The target here is a secreted protein from Streptomyces, and the sequence shown may be just one domain of it. The binder is a 63-residue minibinder. Its docking site is mostly the edge of a β-sheet, where two strands run beside each other, with a few loops and a short piece of helix around them.

Target sequence: MTSELPPLPDTPPPAPTEPPAVSAHVPPAPAARRLSPLAAGLIGLATGAAIVGGTWAITANSGPDAPATFTLKGSFALTDSVVPDGNGGCGGTRGYDDILEGAGVTVYGASGDVIATGGLGNSTYDGDTYDCTFKVAVPDVPKGERFYKVEVSHRGTVQLSGKEAENGDFGASLG
Starting binder sequence: DAYIRIYYDDENGNQRLVFEIRGGRRFRRLFRRNRRFLRRFIRFIIRYLRRRGYSRILVQWVV

Here is the predicted structure of the unmutated complex.
Amino acid sequence: MTSELPPLPDTPPPAPTEPPAVSAHVPPAPAARRLSPLAAGLIGLATGAAIVGGTWAITANSGPDAPATFTLKGSFALTDSVVPDGNGGCGGTRGYDDILEGAGVTVYGASGDVIATGGLGNSTYDGDTYDCTFKVAVPDVPKGERFYKVEVSHRGTVQLSGKEAENGDFGASLG
Amino acid sequence: DAYIRIYYDDENGNQRLVFEIRGGRRFRRLFRRNRRFLRRFIRFIIRYLRRRGYSRILVQWVV
């Protein structure tokens, strides 16, 4: 039960009803600097301890509704430099030209190998928020990884547990 | 269970985690029930960080 949102802005956001647990230590204005020394999230950088990739498949097929692969579903939104296409869709501009329908979506297994690929699906432009939201559905992702990493275009990976990936819990926004 | 993670690219192109907000079932239900609020919250985070000099901000959510 702790606390408030960690990197609260100088003005409070519209608050949730219940404060989430927070740690309010945001380094000010340092993006360019560096050496955020032991930032607590060693993610994305350490490809290391990849585990096994593959022999589990025999047991993963044990249930009648548990195929050996799944479709990784979710959504991806661009929140800056969005251009509507005039038909309800949209895409990126000004350094985000790579974010458009069909942009590559790469799924990596725990070993760091590419295990599935797909593309951003249908885009929807929201004229109120000016966001461009894409559907994500990467087919034929092998089950059984301890975690998955997902990357849209070249914009960095985000990590999902196996359960999150199978549950369609991928969500990311770029801006 | 439910969380939001925020990343940016540093000057060397390395992805860095800025922070993570975690919550339990009430937090998850809040954002599942009100996707508009989730989108506004994410946009607020992105705008806040852009005003502080960050760019190319990637926000992951699992709700």
């Amino acid at each position: 039960m702790t606390s408030e949102l960690p990197p609260l802005p100088d003005t409070p956001p519209p608050a949730p009803t219940e404060p989430p647990a927070v740690s309010a230590h945001v380094p000010p204005a340092p993006a360019a600097r560096r050496l955020s020394p032991l930032a607590a999230g060693l993610i994305g950088l350490a490809t290391g301890a990849a585990i096994v990739g593959g022999t589990w498949a025999i047991t993963a097929n044990s249930g009648p509704d548990a195929p050996a692969t799944f479709t990784l579903k979710g959504s991806f939104a661009l929140t800056d430099s969005v251009v509507p296409d005039g038909n309800g869709g949209c895409g990126g501009t000004r350094g985000y030209d790579d974010i458009l329908e069909g942009a590559g979506v790469t799924v990596y297994g725990a070993s760091g190998d590419v295990i599935a690929t797909g593309g951003l699906g249908n885009s929807t432009y929201d004229g109120d928020t000016y966001d461009c939201t894409f559907k994500v559905a990467v087919p034929d992702v092998p089950k059984g990884e301890r975690f998955y990493k997902v990357e849209v275009s070249h914009r960095g990976t985000v990590q999902l547990s196996g359960k999150e990936a199978e549950n369609g819990d991928f969500g990311a926004s770029l801006g | 269970d439910a969380y939001i993670r925020i990343y940016y690219d540093d000057e060397n192109g390395n992805q860095r985690l800025v922070f993570e907000i975690r919550g339990g079932r009430r937090f998850r239900r809040l954002f599942r029930r009100n996707r508009r609020f989730l989108r506004r919250f994410i946009r607020f985070i992105i705008r806040y960080l852009r005003r502080r000099g960050y760019s190319r901000i990637l926000v992951q959510w699992v709700v």

On the target, the two strands are V158 to L160 and G171 to G175. The first is greasy at its ends, and the second is rich in small residues. Around them sit acidic residues (D80, D131, E164, D169) and one notable positive charge, R155. The binder lays its own strand 3 along G171 to G175: I57, V59 and W61 pair with it backbone to backbone, while L58 and Q60 reach V158. Helix 2 sends arginines toward the acids, and Y3 on strand 1 meets E164. Keep in mind that all structures and all changes in binding described here come from computation, and no experiment has confirmed them.

Step 1 is R16F+Y48R. Following R16F+Y48R, this binder is predicted to bind the target more weakly. Y48, on helix 2, rests against the target's P9, and R48 finds no partner to replace it. Position 16, on strand 2, has no target contact with either residue. The binder also shifts, and Q15 and I46 lose their packing. A likely reason is that a charged arginine can't replace an aromatic ring against proline. The parent sequence stays as it was.

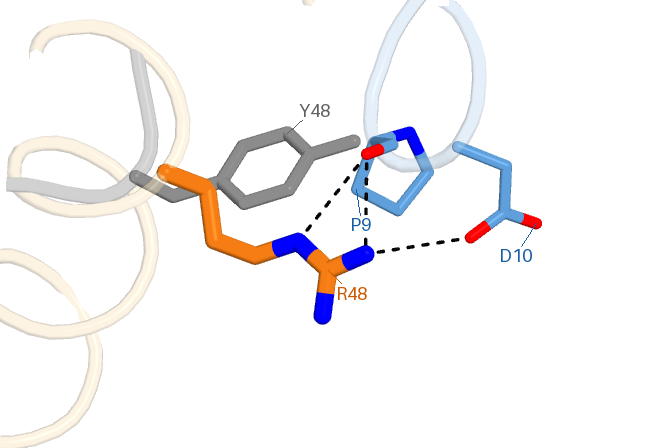
Y48R near target residues P9 and D10, with the old side chain in gray, the new one in orange, the target's residues in blue, and the old binder laid onto the new pose. Throughout, dashed lines are the polar contacts of just the one model drawn; the text counts only contacts that most of the models share.

Step 2 is G53Y+V59L. So, the G53Y+V59L variant versus the parent sequence: the variant is predicted to bind far more weakly. G53 is in the loop before strand 3 and doesn't touch the target; V59 pairs through its backbone with S173. The model can't place this variant reliably, so there are no new contacts to read. Perhaps the loop has no room for a side chain as big as tyrosine, but V59L could equally be to blame. The parent sequence is kept.

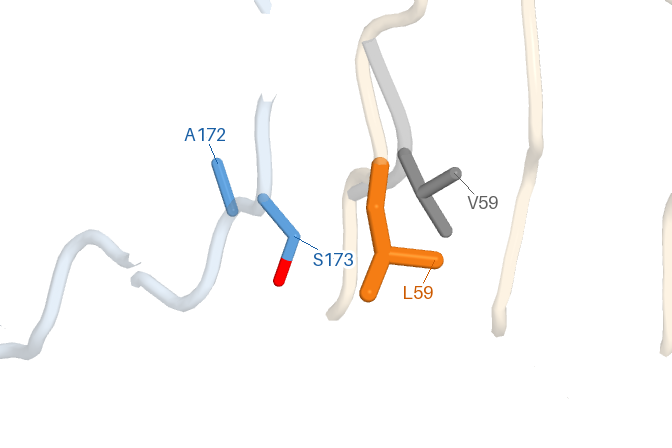
V59L near target residues A172 and S173, with the variant laid onto the earlier design's pose.

Step 3 is F19V+V63P. Honestly, the F19V+V63P mutant looks like a big step backward in the predictions. F19, on strand 2, has no target contact, and V63, at the chain's end, only grazes D169. Again the model settles on no trustworthy pose. Since neither residue does much at the interface, the damage may be to the binder itself: valine fills less space than phenylalanine. That's a guess, and the parent sequence doesn't change.

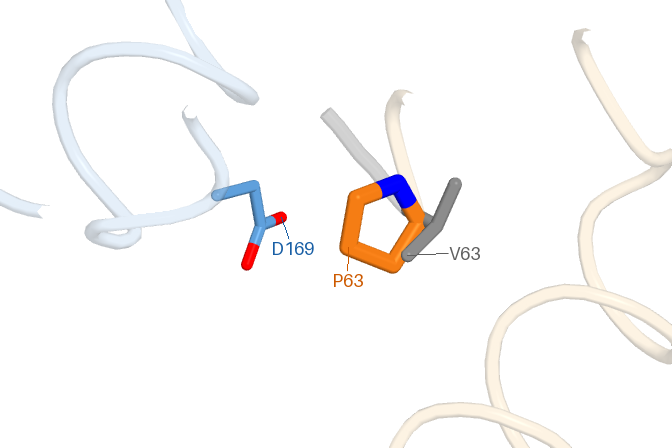
V63P near target residue D169.

Step 4 is Y3F+R5I. Here Y3F+R5I is examined. Binding to the target is predicted to be strongly diminished by it. Y3, on strand 1, both hydrogen-bonds to E164 and packs against it, while its neighbor R5 makes only slight contact with Q159. The variant's pose is too uncertain to read. Phenylalanine keeps the ring but has no hydroxyl, so losing the bond to E164 is a reasonable suspect, though R5I changed too. We go on from the same parent sequence.

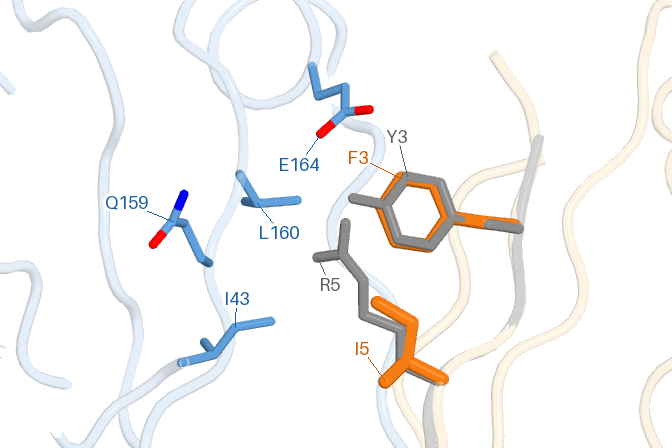
Y3F and R5I near target residues I43, Q159, L160 and E164, with the variant laid onto the earlier design's pose.

Step 5 is R56N+I57L. Following R56N+I57L, this binder is predicted to bind the target more strongly. Both positions are on strand 3. R56 sits close to the target's R155, like charge facing like charge, whereas N56 hydrogen-bonds to Y96. L57 keeps the backbone pairing with G175. After a shift in pose, R32 gains a salt bridge with D169, while Q15 and I46 lose their packing. Relief from the R155 repulsion probably helps, though I57L may contribute. This variant becomes the new parent sequence.

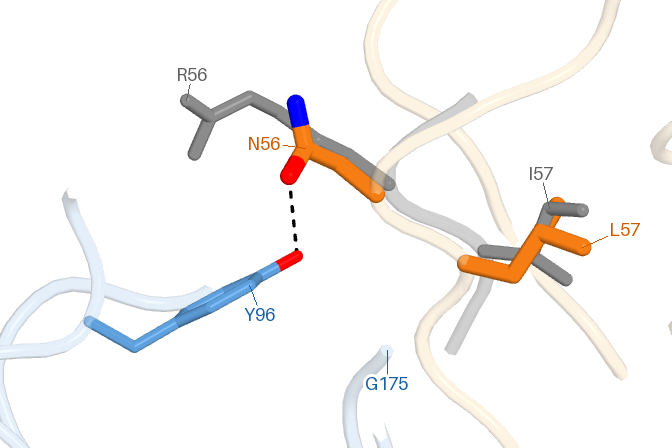
R56N and I57L near target residues Y96 and G175, with the old binder laid onto the new pose.

Step 6 is N56R+Q60N. So, the N56R+Q60N variant versus the parent sequence: the variant is predicted to bind far more weakly. The first mutation puts arginine back at 56, where it merely brushes Y96, L174 and G175 and the hydrogen bond to Y96 is gone. N60 still packs on V158, but its side chain now bonds to the backbone of G171 instead of Q159. Asparagine is shorter than glutamine, which may explain the switch. The two effects can't be separated, and the parent sequence stands.

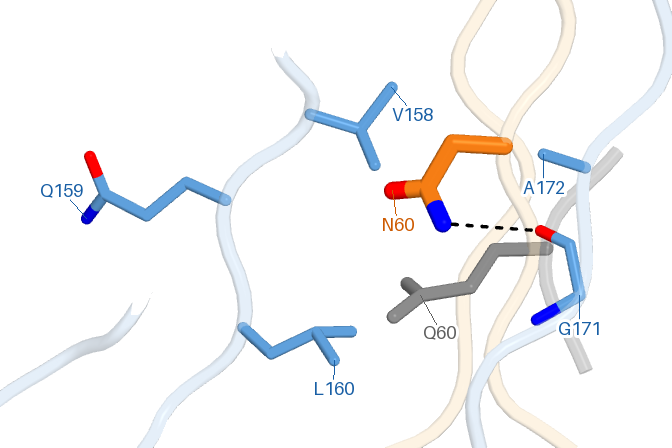
Q60N near target residues V158, Q159, L160, G171 and A172.

Step 7 is N12I+R43N. Honestly, the N12I+R43N mutant looks like a step backward in the predictions. R43, on helix 2, forms a salt bridge with D131, and N43 touches nothing on the target. I12, in a loop, just skims P37. R39 picks up packing on T129, but R32 loses its salt bridge with D169. Asparagine carries no charge to offer D131, which is the likeliest cause. The parent sequence is unchanged.

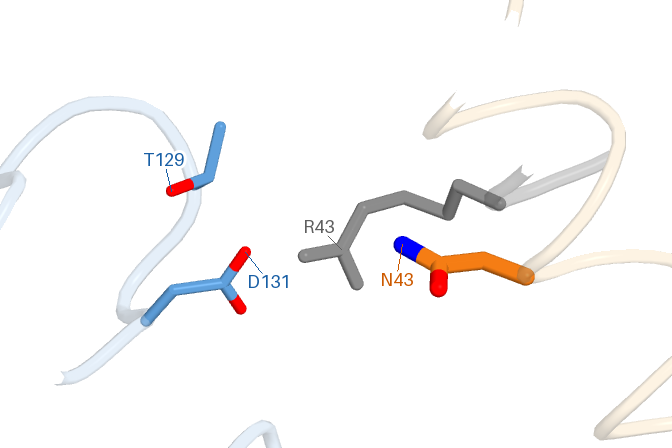
R43N near target residues T129 and D131.

Step 8 is R28Q+Y54W. Here R28Q+Y54W is examined. Binding to the target is predicted to be diminished by it. In the parent sequence, the side chain of Y54, a loop residue, hydrogen-bonds to the backbone of T17, and its ring packs on P19. W54 does neither. Position 28, on helix 1, has no target contact before or after, and R32 again lets go of D169. Tryptophan is bulkier and lacks the hydroxyl, so it may simply not fit Y54's role. The parent sequence carries on.

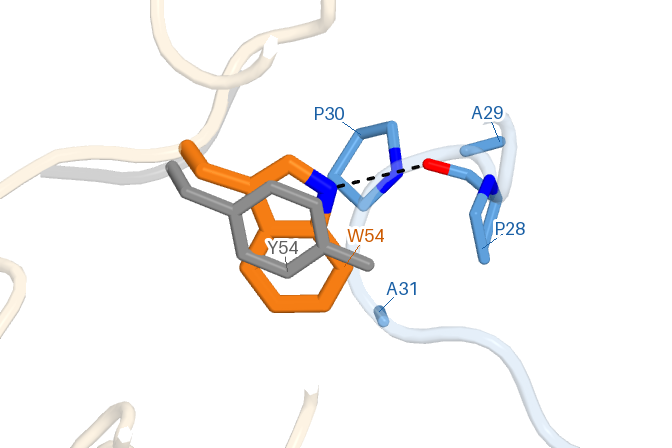
Y54W near target residues P28, A29, P30 and A31, with the old binder laid onto the new pose.

Step 9 is D9I+S55Y. Following D9I+S55Y, this binder is predicted to bind the target more strongly. The contacts don't tell us why. I9, on strand 1, makes only light contact with R155, where D9 made none. Y55, in the loop before strand 3, is as free of the target as S55 was. The salt bridge from R32 to D169 even disappears. Both mutations are carried forward in a new parent sequence, with no way to say which one matters.

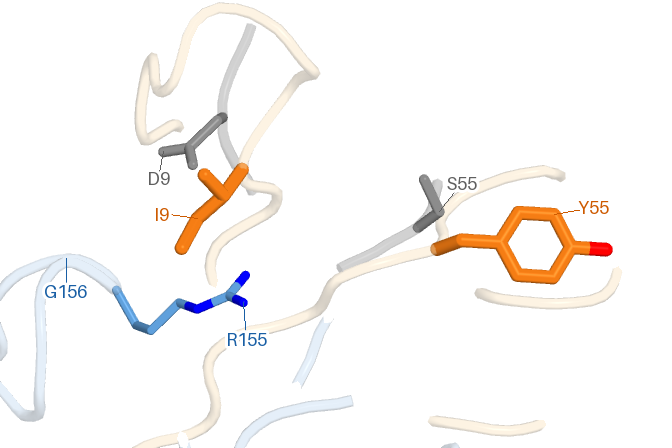
D9I and S55Y near target residues R155 and G156.

Step 10 is R5N+Y7M. So, the R5N+Y7M variant versus the parent sequence: the variant is predicted to bind more weakly. Both residues are on strand 1, at the margin of the interface. R5 has a faint contact with Q159 that N5 loses; Y7 grazes V158, and M7 grazes T157 as well. L58 even gains packing on T157. Perhaps the shorter, uncharged N5 just can't reach, but these contacts are too slight to settle it. The parent sequence remains.

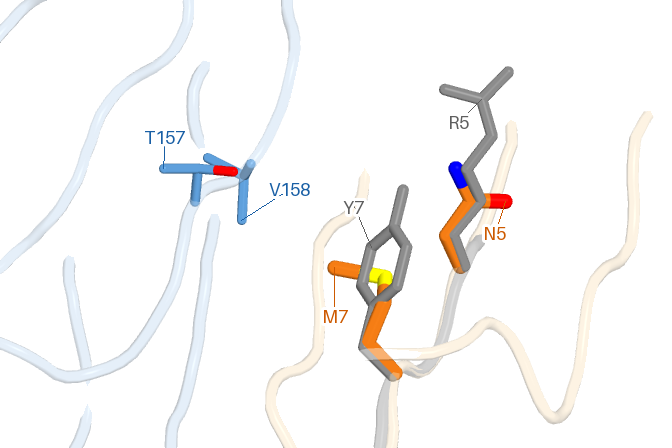
Y7M and R5N near target residues T157 and V158, with the old binder laid onto the new pose.

Step 11 is L57I+V59I. Honestly, the L57I+V59I mutant looks like a step backward in the predictions. Both strand 3 residues keep their backbone pairing, 57 with G175 and 59 with S173. Q15 regains packing on G156, and I46 on T79. On contacts alone you'd expect no loss, so they don't explain the result. It does show that intact backbone pairing isn't enough by itself. The parent sequence is retained.

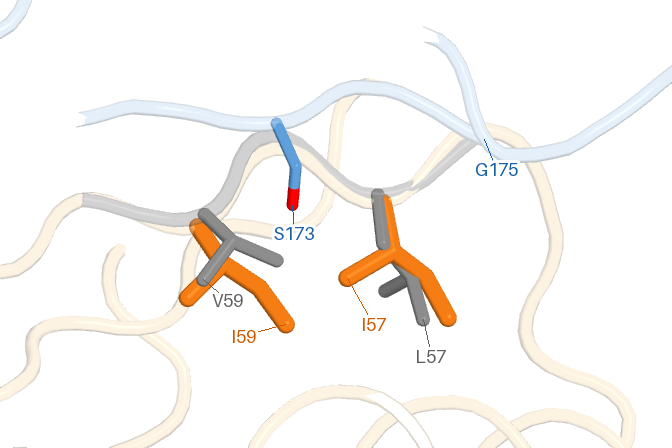
L57I and V59I near target residues S173 and G175, with the old binder laid onto the new pose.

Step 12 is I9P+R50I. Here I9P+R50I is examined. Binding to the target is predicted to be strongly diminished by it. R50, on helix 2, uses its side chain to hydrogen-bond to the backbone of T79; I50 has no target contact. P9 loses the light touch on R155, and Q15 moves its bond from the backbone of T157 to that of R155. Isoleucine's side chain can't hydrogen-bond, which probably costs something, but proline in a strand is a second suspect. The parent sequence stays put.

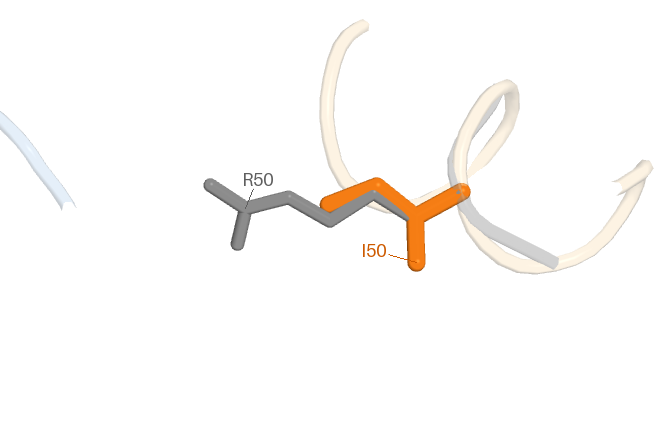
R50I on the binder's helix 2, with the old binder laid onto the new pose and no target residue close enough to be drawn.

Step 13 is L57F+L58Q. Following L57F+L58Q, this binder is predicted to bind the target much more weakly. L58 packs on G156 and V158, right beside the backbone pairing of L57 with G175. The model finds no dependable pose for the variant, so what replaces those contacts is unknown. Polar glutamine is a poor match for a greasy spot like V158, which may be part of it, though F57 could matter too. The parent sequence holds.

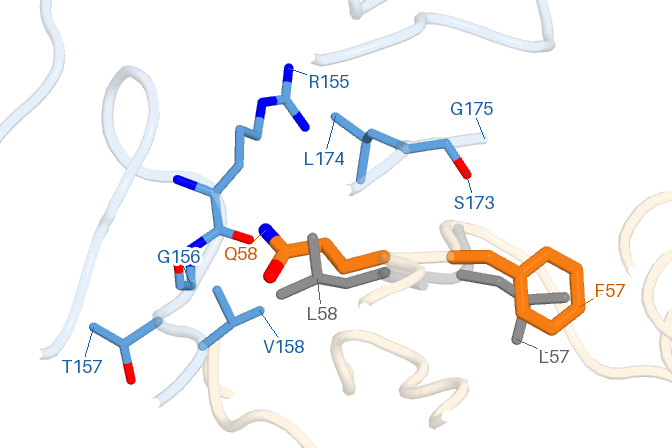
L58Q and L57F near target residues R155, G156, T157, V158, S173, L174 and G175, with the variant laid onto the earlier design's pose.

Step 14 is Y7M+N56S. So, the Y7M+N56S variant versus the parent sequence: the variant is predicted to bind far more weakly. N56 gives up its hydrogen bond to Y96, and S56 only brushes G175. M7 lightly touches T157 and V158, much as in step 10. Serine is shorter than asparagine and may not reach Y96, though Y7M could share the blame. The parent sequence is still the one to build on.

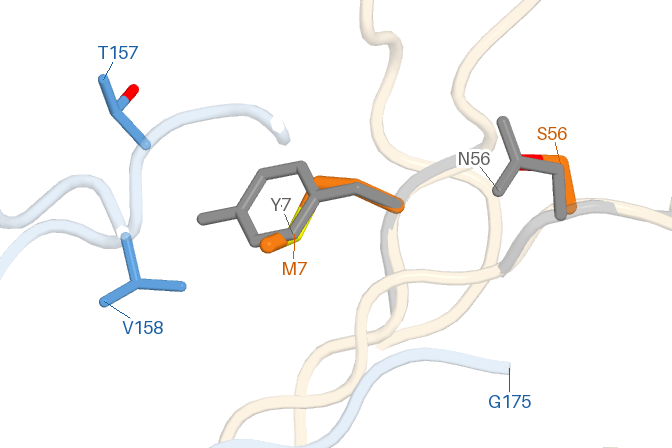
N56S and Y7M near target residues T157, V158 and G175, with the old binder laid onto the new pose.

Step 15 is R50L+L58M. Honestly, the R50L+L58M mutant looks like a big step backward in the predictions. L50 makes no target contact, so the bond to the backbone of T79 is lost. M58 stays busy but elsewhere, packing on F76, R155 and L174 rather than G156 and V158. As with isoleucine, leucine at 50 has no polar group to offer, a plausible part of the loss. The parent sequence is left alone.

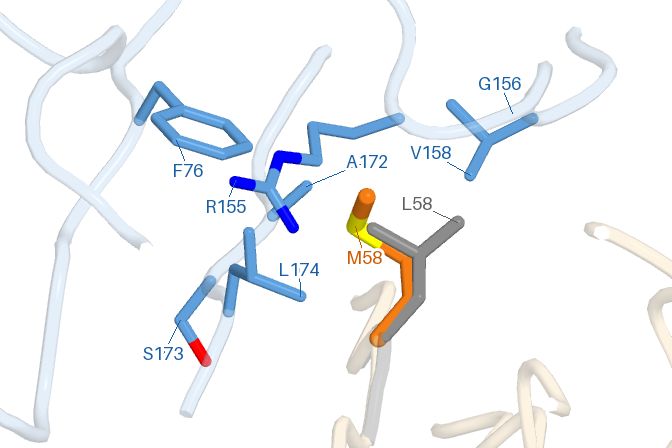
L58M near target residues F76, R155, G156, V158, A172, S173 and L174, with the old binder laid onto the new pose.

Step 16 is F44R+R50K. Here F44R+R50K is examined. Binding to the target is predicted to be about unaffected by it. K50 trades the hydrogen bond to T79's backbone for a salt bridge with D80, and R39 gains one with D126. Position 44, on helix 2, has no target contact either way. Lysine keeps the positive charge, which likely explains why so little is lost. With no gain, the parent sequence isn't replaced.

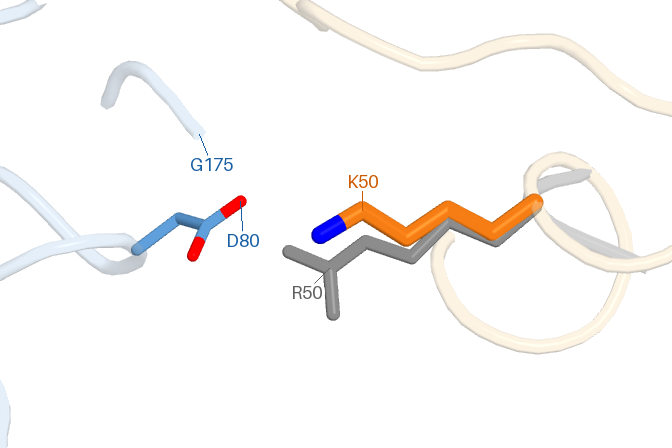
R50K near target residues D80 and G175, with the old binder laid onto the new pose.

So the best design overall is the one from step 9, carrying D9I, S55Y, R56N and I57L. It is predicted to bind far more strongly than the start.

Final binder sequence: DAYIRIYYIDENGNQRLVFEIRGGRRFRRLFRRNRRFLRRFIRFIIRYLRRRGYYNLLVQWVV

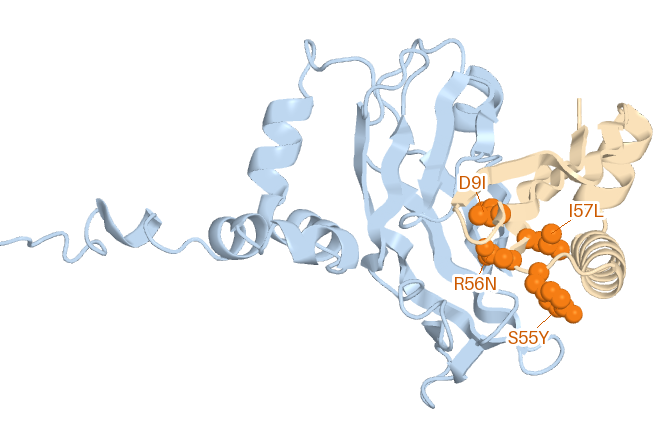
The whole final complex, with the target in pale blue, the binder in pale orange, and the side chains that differ from the start as orange spheres.

What does this target want, then? The predictions favor a binder strand that pairs with G171 to G175, with carefully chosen side chains along it. Position 58 wants leucine against G156 and V158; glutamine and methionine both appear in much weaker variants. Position 59 seems to prefer valine over leucine or isoleucine, and 57 leucine over isoleucine or phenylalanine, though each was tested alongside another mutation. Keep Q60, which reaches V158 and the backbone of Q159, and W61, which packs on G171 to S173 and was never varied.

At 56, facing Y96 and R155, use asparagine: arginine and serine both come out worse. On helix 2, keep a positive charge at 50, near D80, and arginine at 43 for D131. Y3 suits E164, and Y54 looks worth keeping. The salt bridge from R32 to D169 seems dispensable, since step 9 improves without it.

What to avoid: positive charge beside R155, greasy side chains at 50, and, more tentatively, proline at 9 or 63 and bulk at G53. I9 and Y55 belong to the best design, but their contacts don't say why. Most of these mutations came in pairs, so test them singly before leaning on any one of them.